Side-chain variants of a minibinder against the sulfurtransferase TusD

The surface of TusD covered by the binder comprised a largely nonpolar helix face near the C terminus, the loop and strand that follow it, and a neighboring patch formed by a tyrosine and an arginine. The 72-residue minibinder lay across this surface mainly through its second helix and third strand. All structures and binding effects described here, however reasonable they appear, were computed and not measured.

Target sequence: MSSLSYCLLVTGPAYGTQQASSAYQFAQALITMGHKLNTVFFYREGVYNGNQLTSPASDEFDLVSAWQMMATEHRFSMHICIAAALRRGVIDAQQASELNLPVANLAEGFELSGLGTLAEAMLICDRVVQF

Starting binder sequence: RNIYKDMKFQFPDIPITSTRDGDVYTLRIKAKTEQRLEDFLDAFLESNLDDITFLEIIRDGYNHTIIYRFIN

Predicted structure:
């Protein structure tokens, strides 16, 4: 079986649409099939998947935590477009310090990056799929 | 909205072709070096990512095929 490398581009938020949960299910499926997940890149409303201040209801799937667990287990990168994140209030420790904000809310395992990171993923991955 | 014309103007040194079937566009890119392909992709994403949905992106060395439709 030929193993392919994948990048997923996620544009929907963790909750309120099915875009991000569909991306998560696709990631599980491709890994189970023996393919390689290289990178998940979060853009537009997808940046909210990295917001650790998310508190889902007790009967809701905790997608932010699920991303963190899967990335740790299967060792893929999670990048969030920095411009899209800052515009939407998703902030890492470095940006919080530079902007004199009291707290950062970027969940562990996610990294703020520019669109150049997505371009690199497109250069090296066999497939890119958008959600 | 002519992504092909815009990209060809910006990168006249990179052979590209474009075909259309209904609302689906296929852009084929044959860059000579990894750096030039990366330059192309950076500009392509910066200019167009908010306006399109990728249907498929296929890599074959420095040859890329981008299949997309406009969000409208």

Each variant was made from, and compared with, the best design up to that point, termed the baseline. Changes always refer to the binder and were carried forward only where stated.

Variant E34R/E38Y replaced two glutamates in the second helix. E34 had rested against target L123, and E38 had lain near target E120. One would expect this variant to bind TusD more tightly than the starting design, and it became the baseline. R34 kept the L123 contact and formed a salt bridge with E120, while Y38 packed against target A119 and E120. Relief of charge repulsion and added packing were both plausible causes, but this comparison could not separate the two changes.

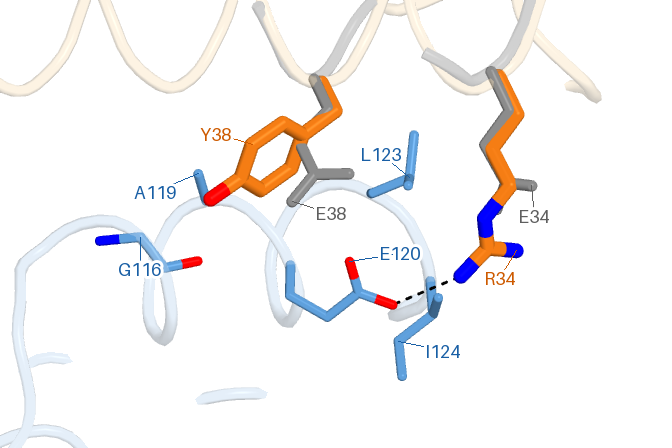
E34R/E38Y near target G116, A119, E120, L123 and I124, with old side chains in gray, new ones in orange and target residues in blue. In every panel, a dashed line is a polar contact in that particular model; the text counts only contacts that most of the models share.

L49R altered a second-helix leucine that had leaned on target Y43. The variant was predicted to be strongly affinity-lowering. R49 hydrogen-bonded to Y43 and reached target L115, and the binder backbone at positions 49 and 52 bonded to target R44, but binder D50 stopped packing against Y43. The cost of fitting a long, charged side chain into mostly nonpolar surroundings probably outweighed the added bonds.

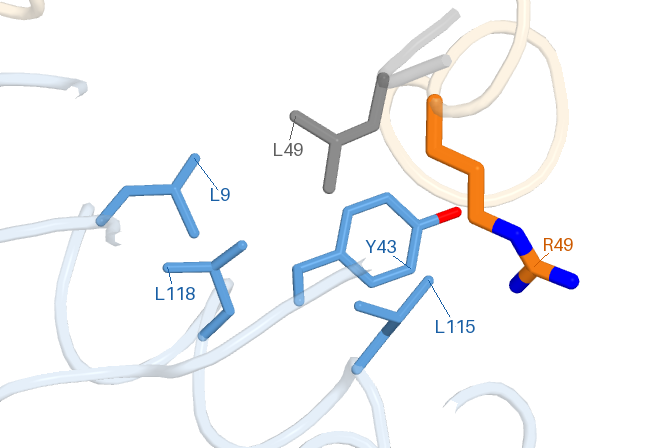
L49R beside target L9, Y43, L115 and L118.

E46L exchanged a glutamate on the same helix that had contacted target L115. Its affinity was estimated to be close to that of the baseline. L46 only grazed L115, so the more hydrophobic side chain apparently found no extra surface to bury.

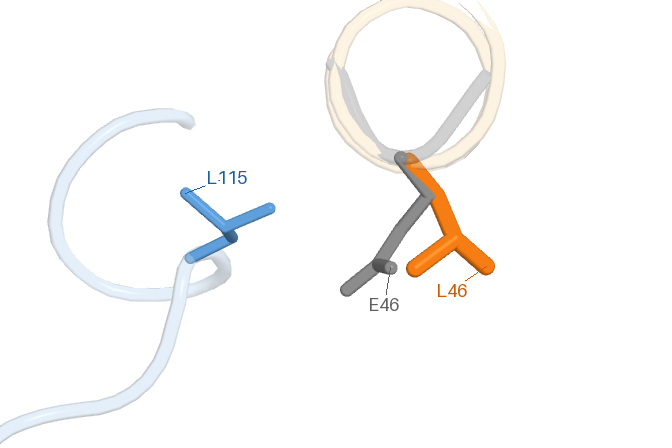
E46L with target L115.

F54I lay in the third strand, where the phenylalanine had touched target L9 and Q130 and bonded to Q130 through its backbone. Tighter binding was predicted, and the change was carried forward. I54 kept the backbone bond without the ring's packing contacts, and binder E56 came to rest against target R127. Removing the bulky ring may have let the binder strand settle more comfortably along the target.

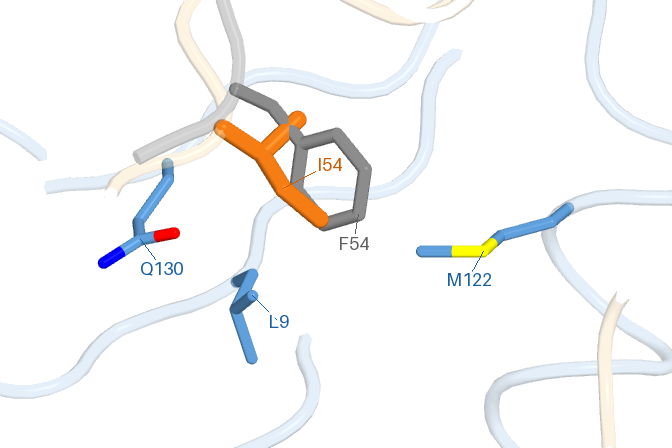
F54I among target L9, M122 and Q130.

D42L replaced a second-helix aspartate that had made only marginal contact with target L115, G116 and A119. The variant was computed to be affinity-enhancing and became the baseline. L42 packed against L115, although binder E46 lost its contact there and binder R59 lost a hydrogen bond to the backbone of target I124. Leucine likely suited this nonpolar patch better than a carboxylate, which is costly to shield from water.

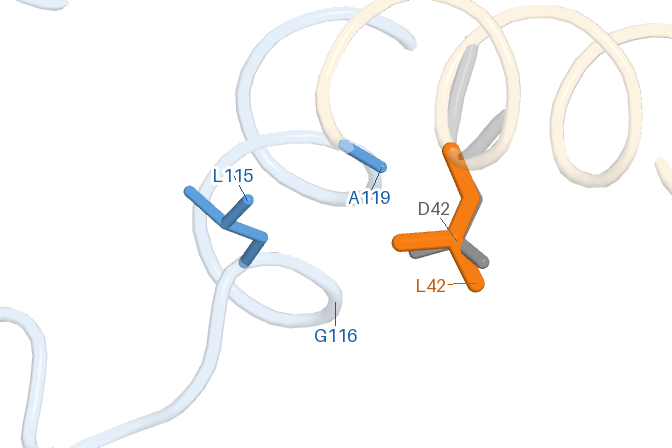
D42L facing target L115, G116 and A119.

I16V shortened a first-strand residue that had no persistent contact with TusD. The estimated affinity stayed near that of the baseline. V16 did not engage the target either, as suited a conservative change away from the interface.

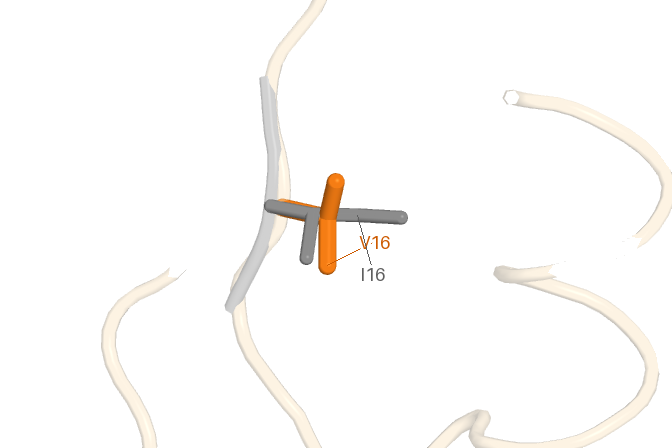
I16V, with no target residue near enough to be drawn.

L49I substituted an isomer for the leucine lying against target Y43. One would expect this variant to bind about as tightly as the baseline, and L49 was retained. I49 touched target Y43 and L115, and binder L42 gained target A119, while binder Y38 lost target L123. Taken with L49R, this suggested that the site accepted a medium aliphatic side chain of either shape.

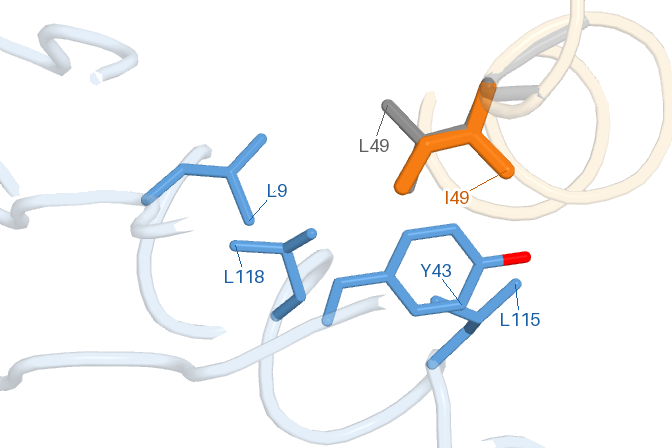
L49I beside target L9, Y43, L115 and L118.

I71T affected a loop residue near the binder's C terminus that had brushed target R44. The variant was classed as affinity-preserving in the predictions. T71 made no lasting target contact, and the original one was probably too peripheral to matter.

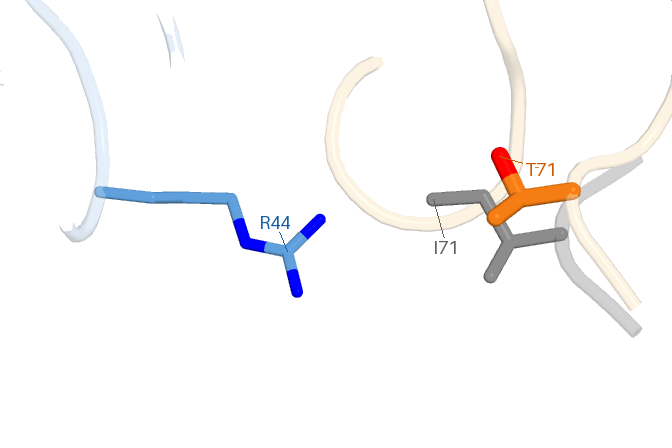
I71T with target R44.

L49F/R59P combined a helix change with a strand change. L49 had touched target Y43. R59 had packed against target C125 and D126, hydrogen-bonded to the backbone of both and formed a salt bridge with D126. Affinity was estimated to be far lower than that of the baseline. F49 reached target L115 and L118 as well as Y43, whereas P59 kept only packing against D126, and the salt bridge from binder E56 to target R127 disappeared. Proline lacks both a positive charge and a backbone amide hydrogen, which could explain the decline, but crowding by F49 could not be excluded.

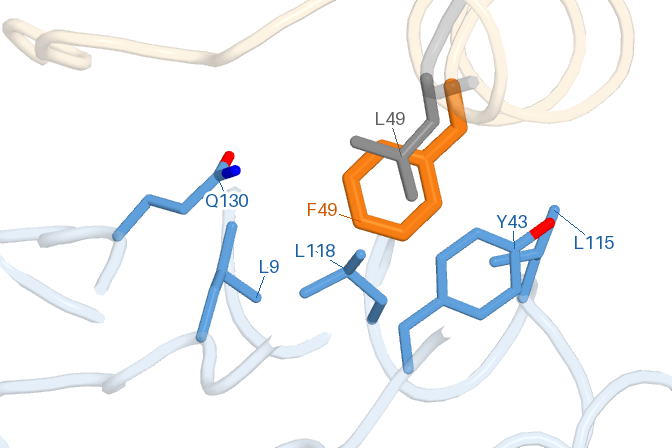
The L49F change of L49F/R59P, with target L9, Y43, L115, L118 and Q130.

L55W enlarged a third-strand leucine that had skimmed target V129 and Q130. This variant would be expected to bind more weakly than the baseline. W55 remained at the fringe of target V128, V129 and Q130, and the contacts offered no clear explanation for the loss.

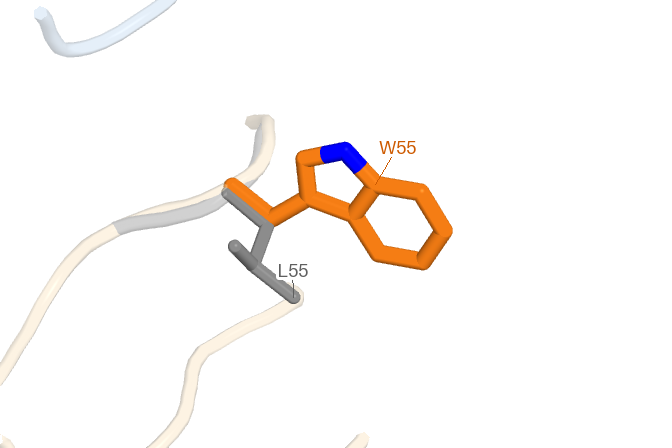
L55W, with no target residue within drawing range.

Y38F removed the hydroxyl from a ring that by then covered target G116, A119, E120 and L123. The change was predicted to preserve affinity, and the baseline kept its tyrosine. F38 covered the same residues, which implied that the hydroxyl contributed little.

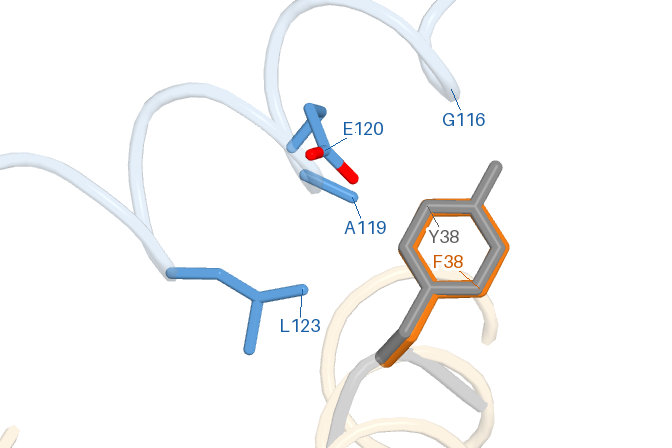
Y38F over target G116, A119, E120 and L123.

R34I replaced the arginine introduced earlier, which in this baseline touched target L123 but no longer showed a salt bridge to target E120. The variant's affinity was estimated to be similar to the baseline's. I34 made only glancing contact with L123. Arginine thus seemed dispensable here, an indirect sign that position 38 had mattered more in E34R/E38Y.

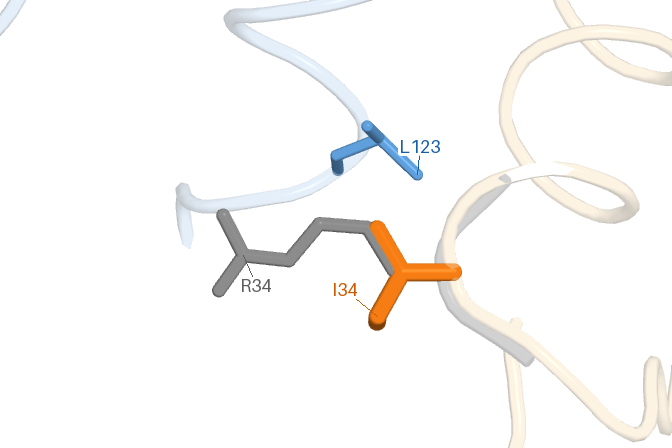
R34I with target L123.

I52N/E56P changed two third-strand residues. I52 had lightly touched target Q130, and E56 had packed against target R127 and formed a salt bridge with it. One would expect much weaker binding from this variant than from the baseline. N52 and P56 only grazed target R44 and V128, respectively, and binder H64 lost its hydrogen bond to the backbone of target M122. Proline may have distorted the strand while removing the charge pair, although the asparagine could also have contributed.

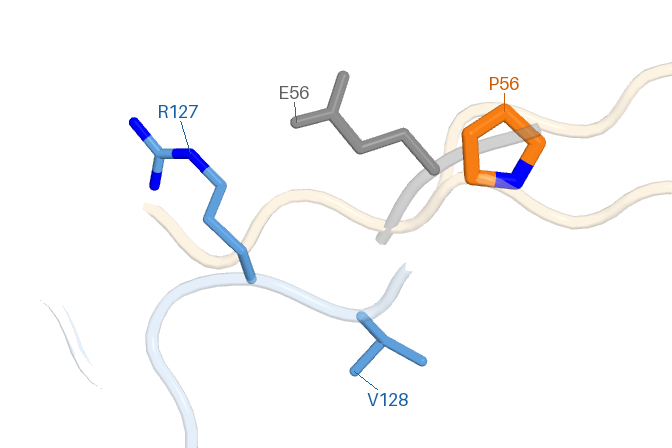
The E56P change of I52N/E56P, with target R127 and V128.

I58R exchanged a third-strand isoleucine that had rested on target R127. The variant was modelled as affinity-preserving. R58 still packed against R127, now with like charges close together. Both side chains are long and flexible, and their charged tips may have stayed hydrated enough to soften the repulsion.

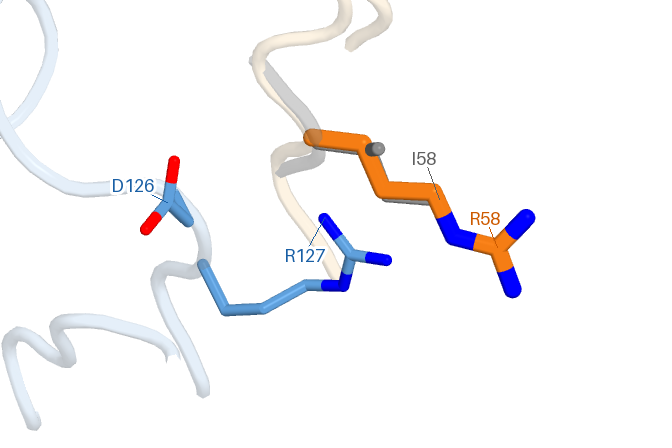
I58R beside target D126 and R127.

Y38I put a branched aliphatic side chain in place of the ring spanning target G116, A119, E120 and L123. Its estimated affinity was lower than that of the baseline. I38 reached only L123. Because phenylalanine had been tolerated, the position appeared to need the breadth of an aromatic ring, with hydrophobicity alone being insufficient.

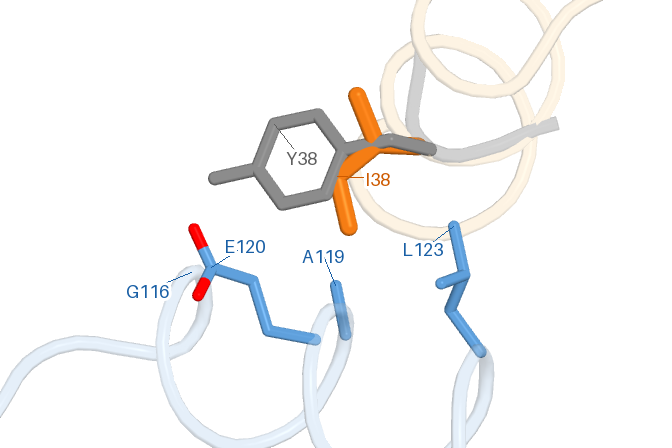
Y38I over target G116, A119, E120 and L123.

L37Y/L41R altered two leucines one helical turn apart. Both had contacted target L123, and L41 had also lain against target M122. This variant would be expected to bind far more weakly than the baseline. Y37 still touched L123, but R41 retained only M122, and binder H64 lost its bond to the M122 backbone. A charge placed against the nonpolar helix face was a likely cause, though the added bulk at position 37 may have shared in the effect.

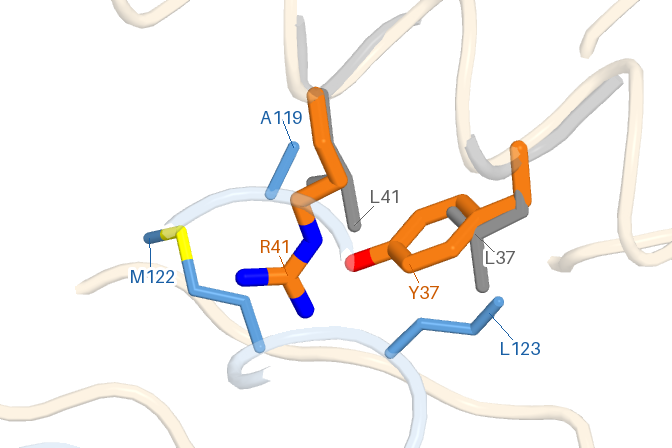
L37Y/L41R facing target A119, M122 and L123.

L37A trimmed the first of those leucines, which had packed against target L123, to a methyl side chain. The variant was predicted to be affinity-enhancing and was adopted as the baseline. A37 scarcely reached L123, but binder R59 now packed against that residue and hydrogen-bonded to the backbone of target L123 and I124. The smaller side chain may have made room for R59 at the end of the target helix, where exposed carbonyls suit a positive group. The I124 bond had also appeared in variants with unchanged or lower predicted affinity, so it was unlikely to explain the gain alone.

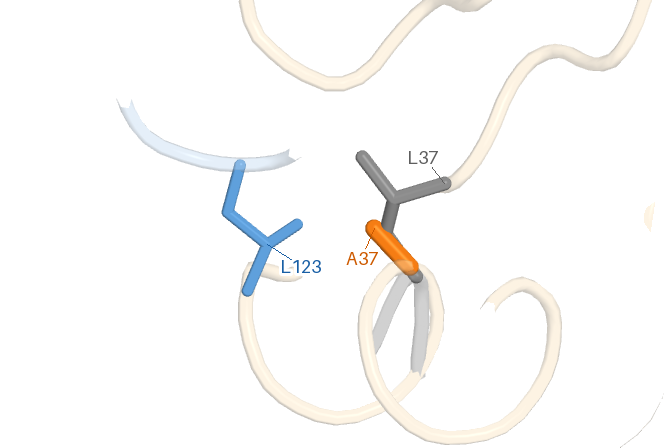
L37A with target L123.

L55M replaced the strand leucine at the margin of target V128, V129 and Q130. Affinity was estimated to be about that of the baseline. M55 made the same faint contacts. A flexible side chain of roughly leucine's size was perhaps easier to accommodate than tryptophan had been.

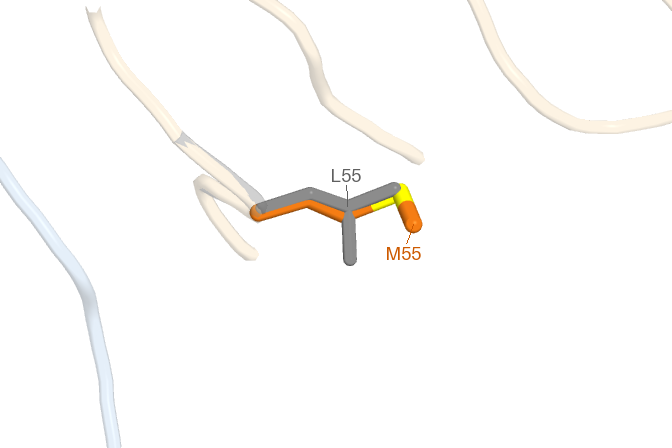
L55M, with no target residue close enough to appear.

I54N introduced a polar side chain where isoleucine was by then packing against target Q130 as well as bonding to it through the backbone. One would expect binding about as tight as the baseline's, and I54 was retained. N54 kept the backbone bond, and binder L55 gained packing and backbone bonds with Q130, while binder E56 lost its salt bridge to target R127. The similar results for isoleucine and asparagine suggested that F54I had helped by removing bulk.

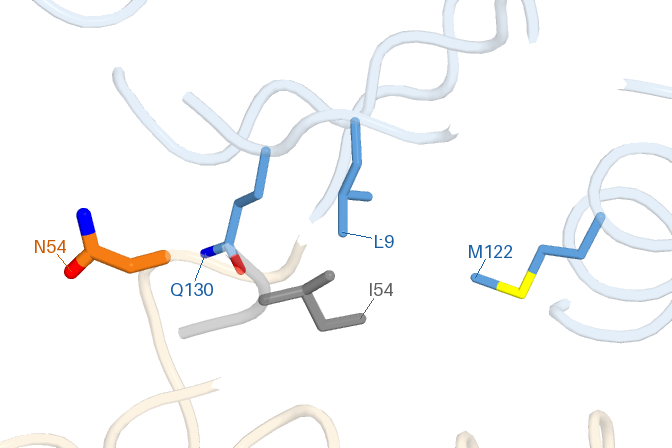
I54N among target L9, M122 and Q130.

The best design overall carried E34R/L37A/E38Y/D42L/F54I. It was predicted to bind far more tightly than the starting design, and its interface was modelled with confidence.

Final binder sequence: RNIYKDMKFQFPDIPITSTRDGDVYTLRIKAKTRQRAYDFLLAFLESNLDDITILEIIRDGYNHTIIYRFIN

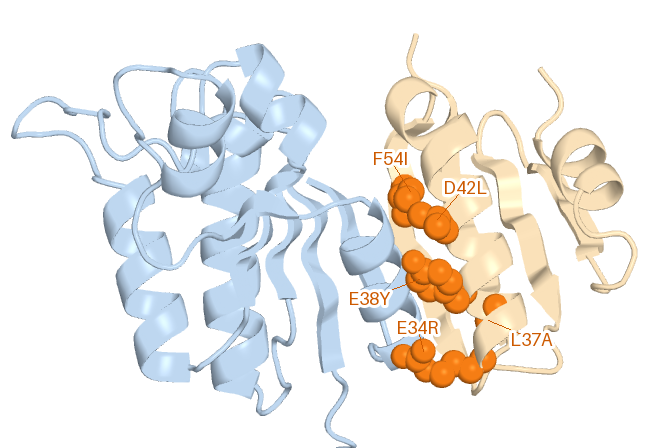
The whole final complex, with TusD in pale blue, the binder in pale orange and side chains that differ from the start as orange spheres.

Against the TusD helix from L115 to L123, the predictions favored a nonpolar binder face, with an aromatic ring at position 38, leucines at 41 and 42, and a small residue at 37. Binder L45 also lay on this face but was never varied. Beside target Y43, they favored leucine or isoleucine at binder position 49, next to the hydrogen-bonding D50. Along the target's terminal loop and strand, the preferred design made backbone bonds from positions 54, 57 and 59, with a side chain smaller than phenylalanine at 54. Binder I57 packed against target M122 and V128, while binder R59 and H64 bonded to the backbone at the end of the target helix and R59 paired with target D126.

Binder positions 16, 34, 46, 58 and 71 tolerated the single changes tried. The predictions disfavored aspartate at 42, isoleucine at 38, arginine at 49 and tryptophan at 55. They also argued against glutamate near target E120, arginine at binder position 41 and proline at 56 or 59, although the evidence for these came only from paired changes.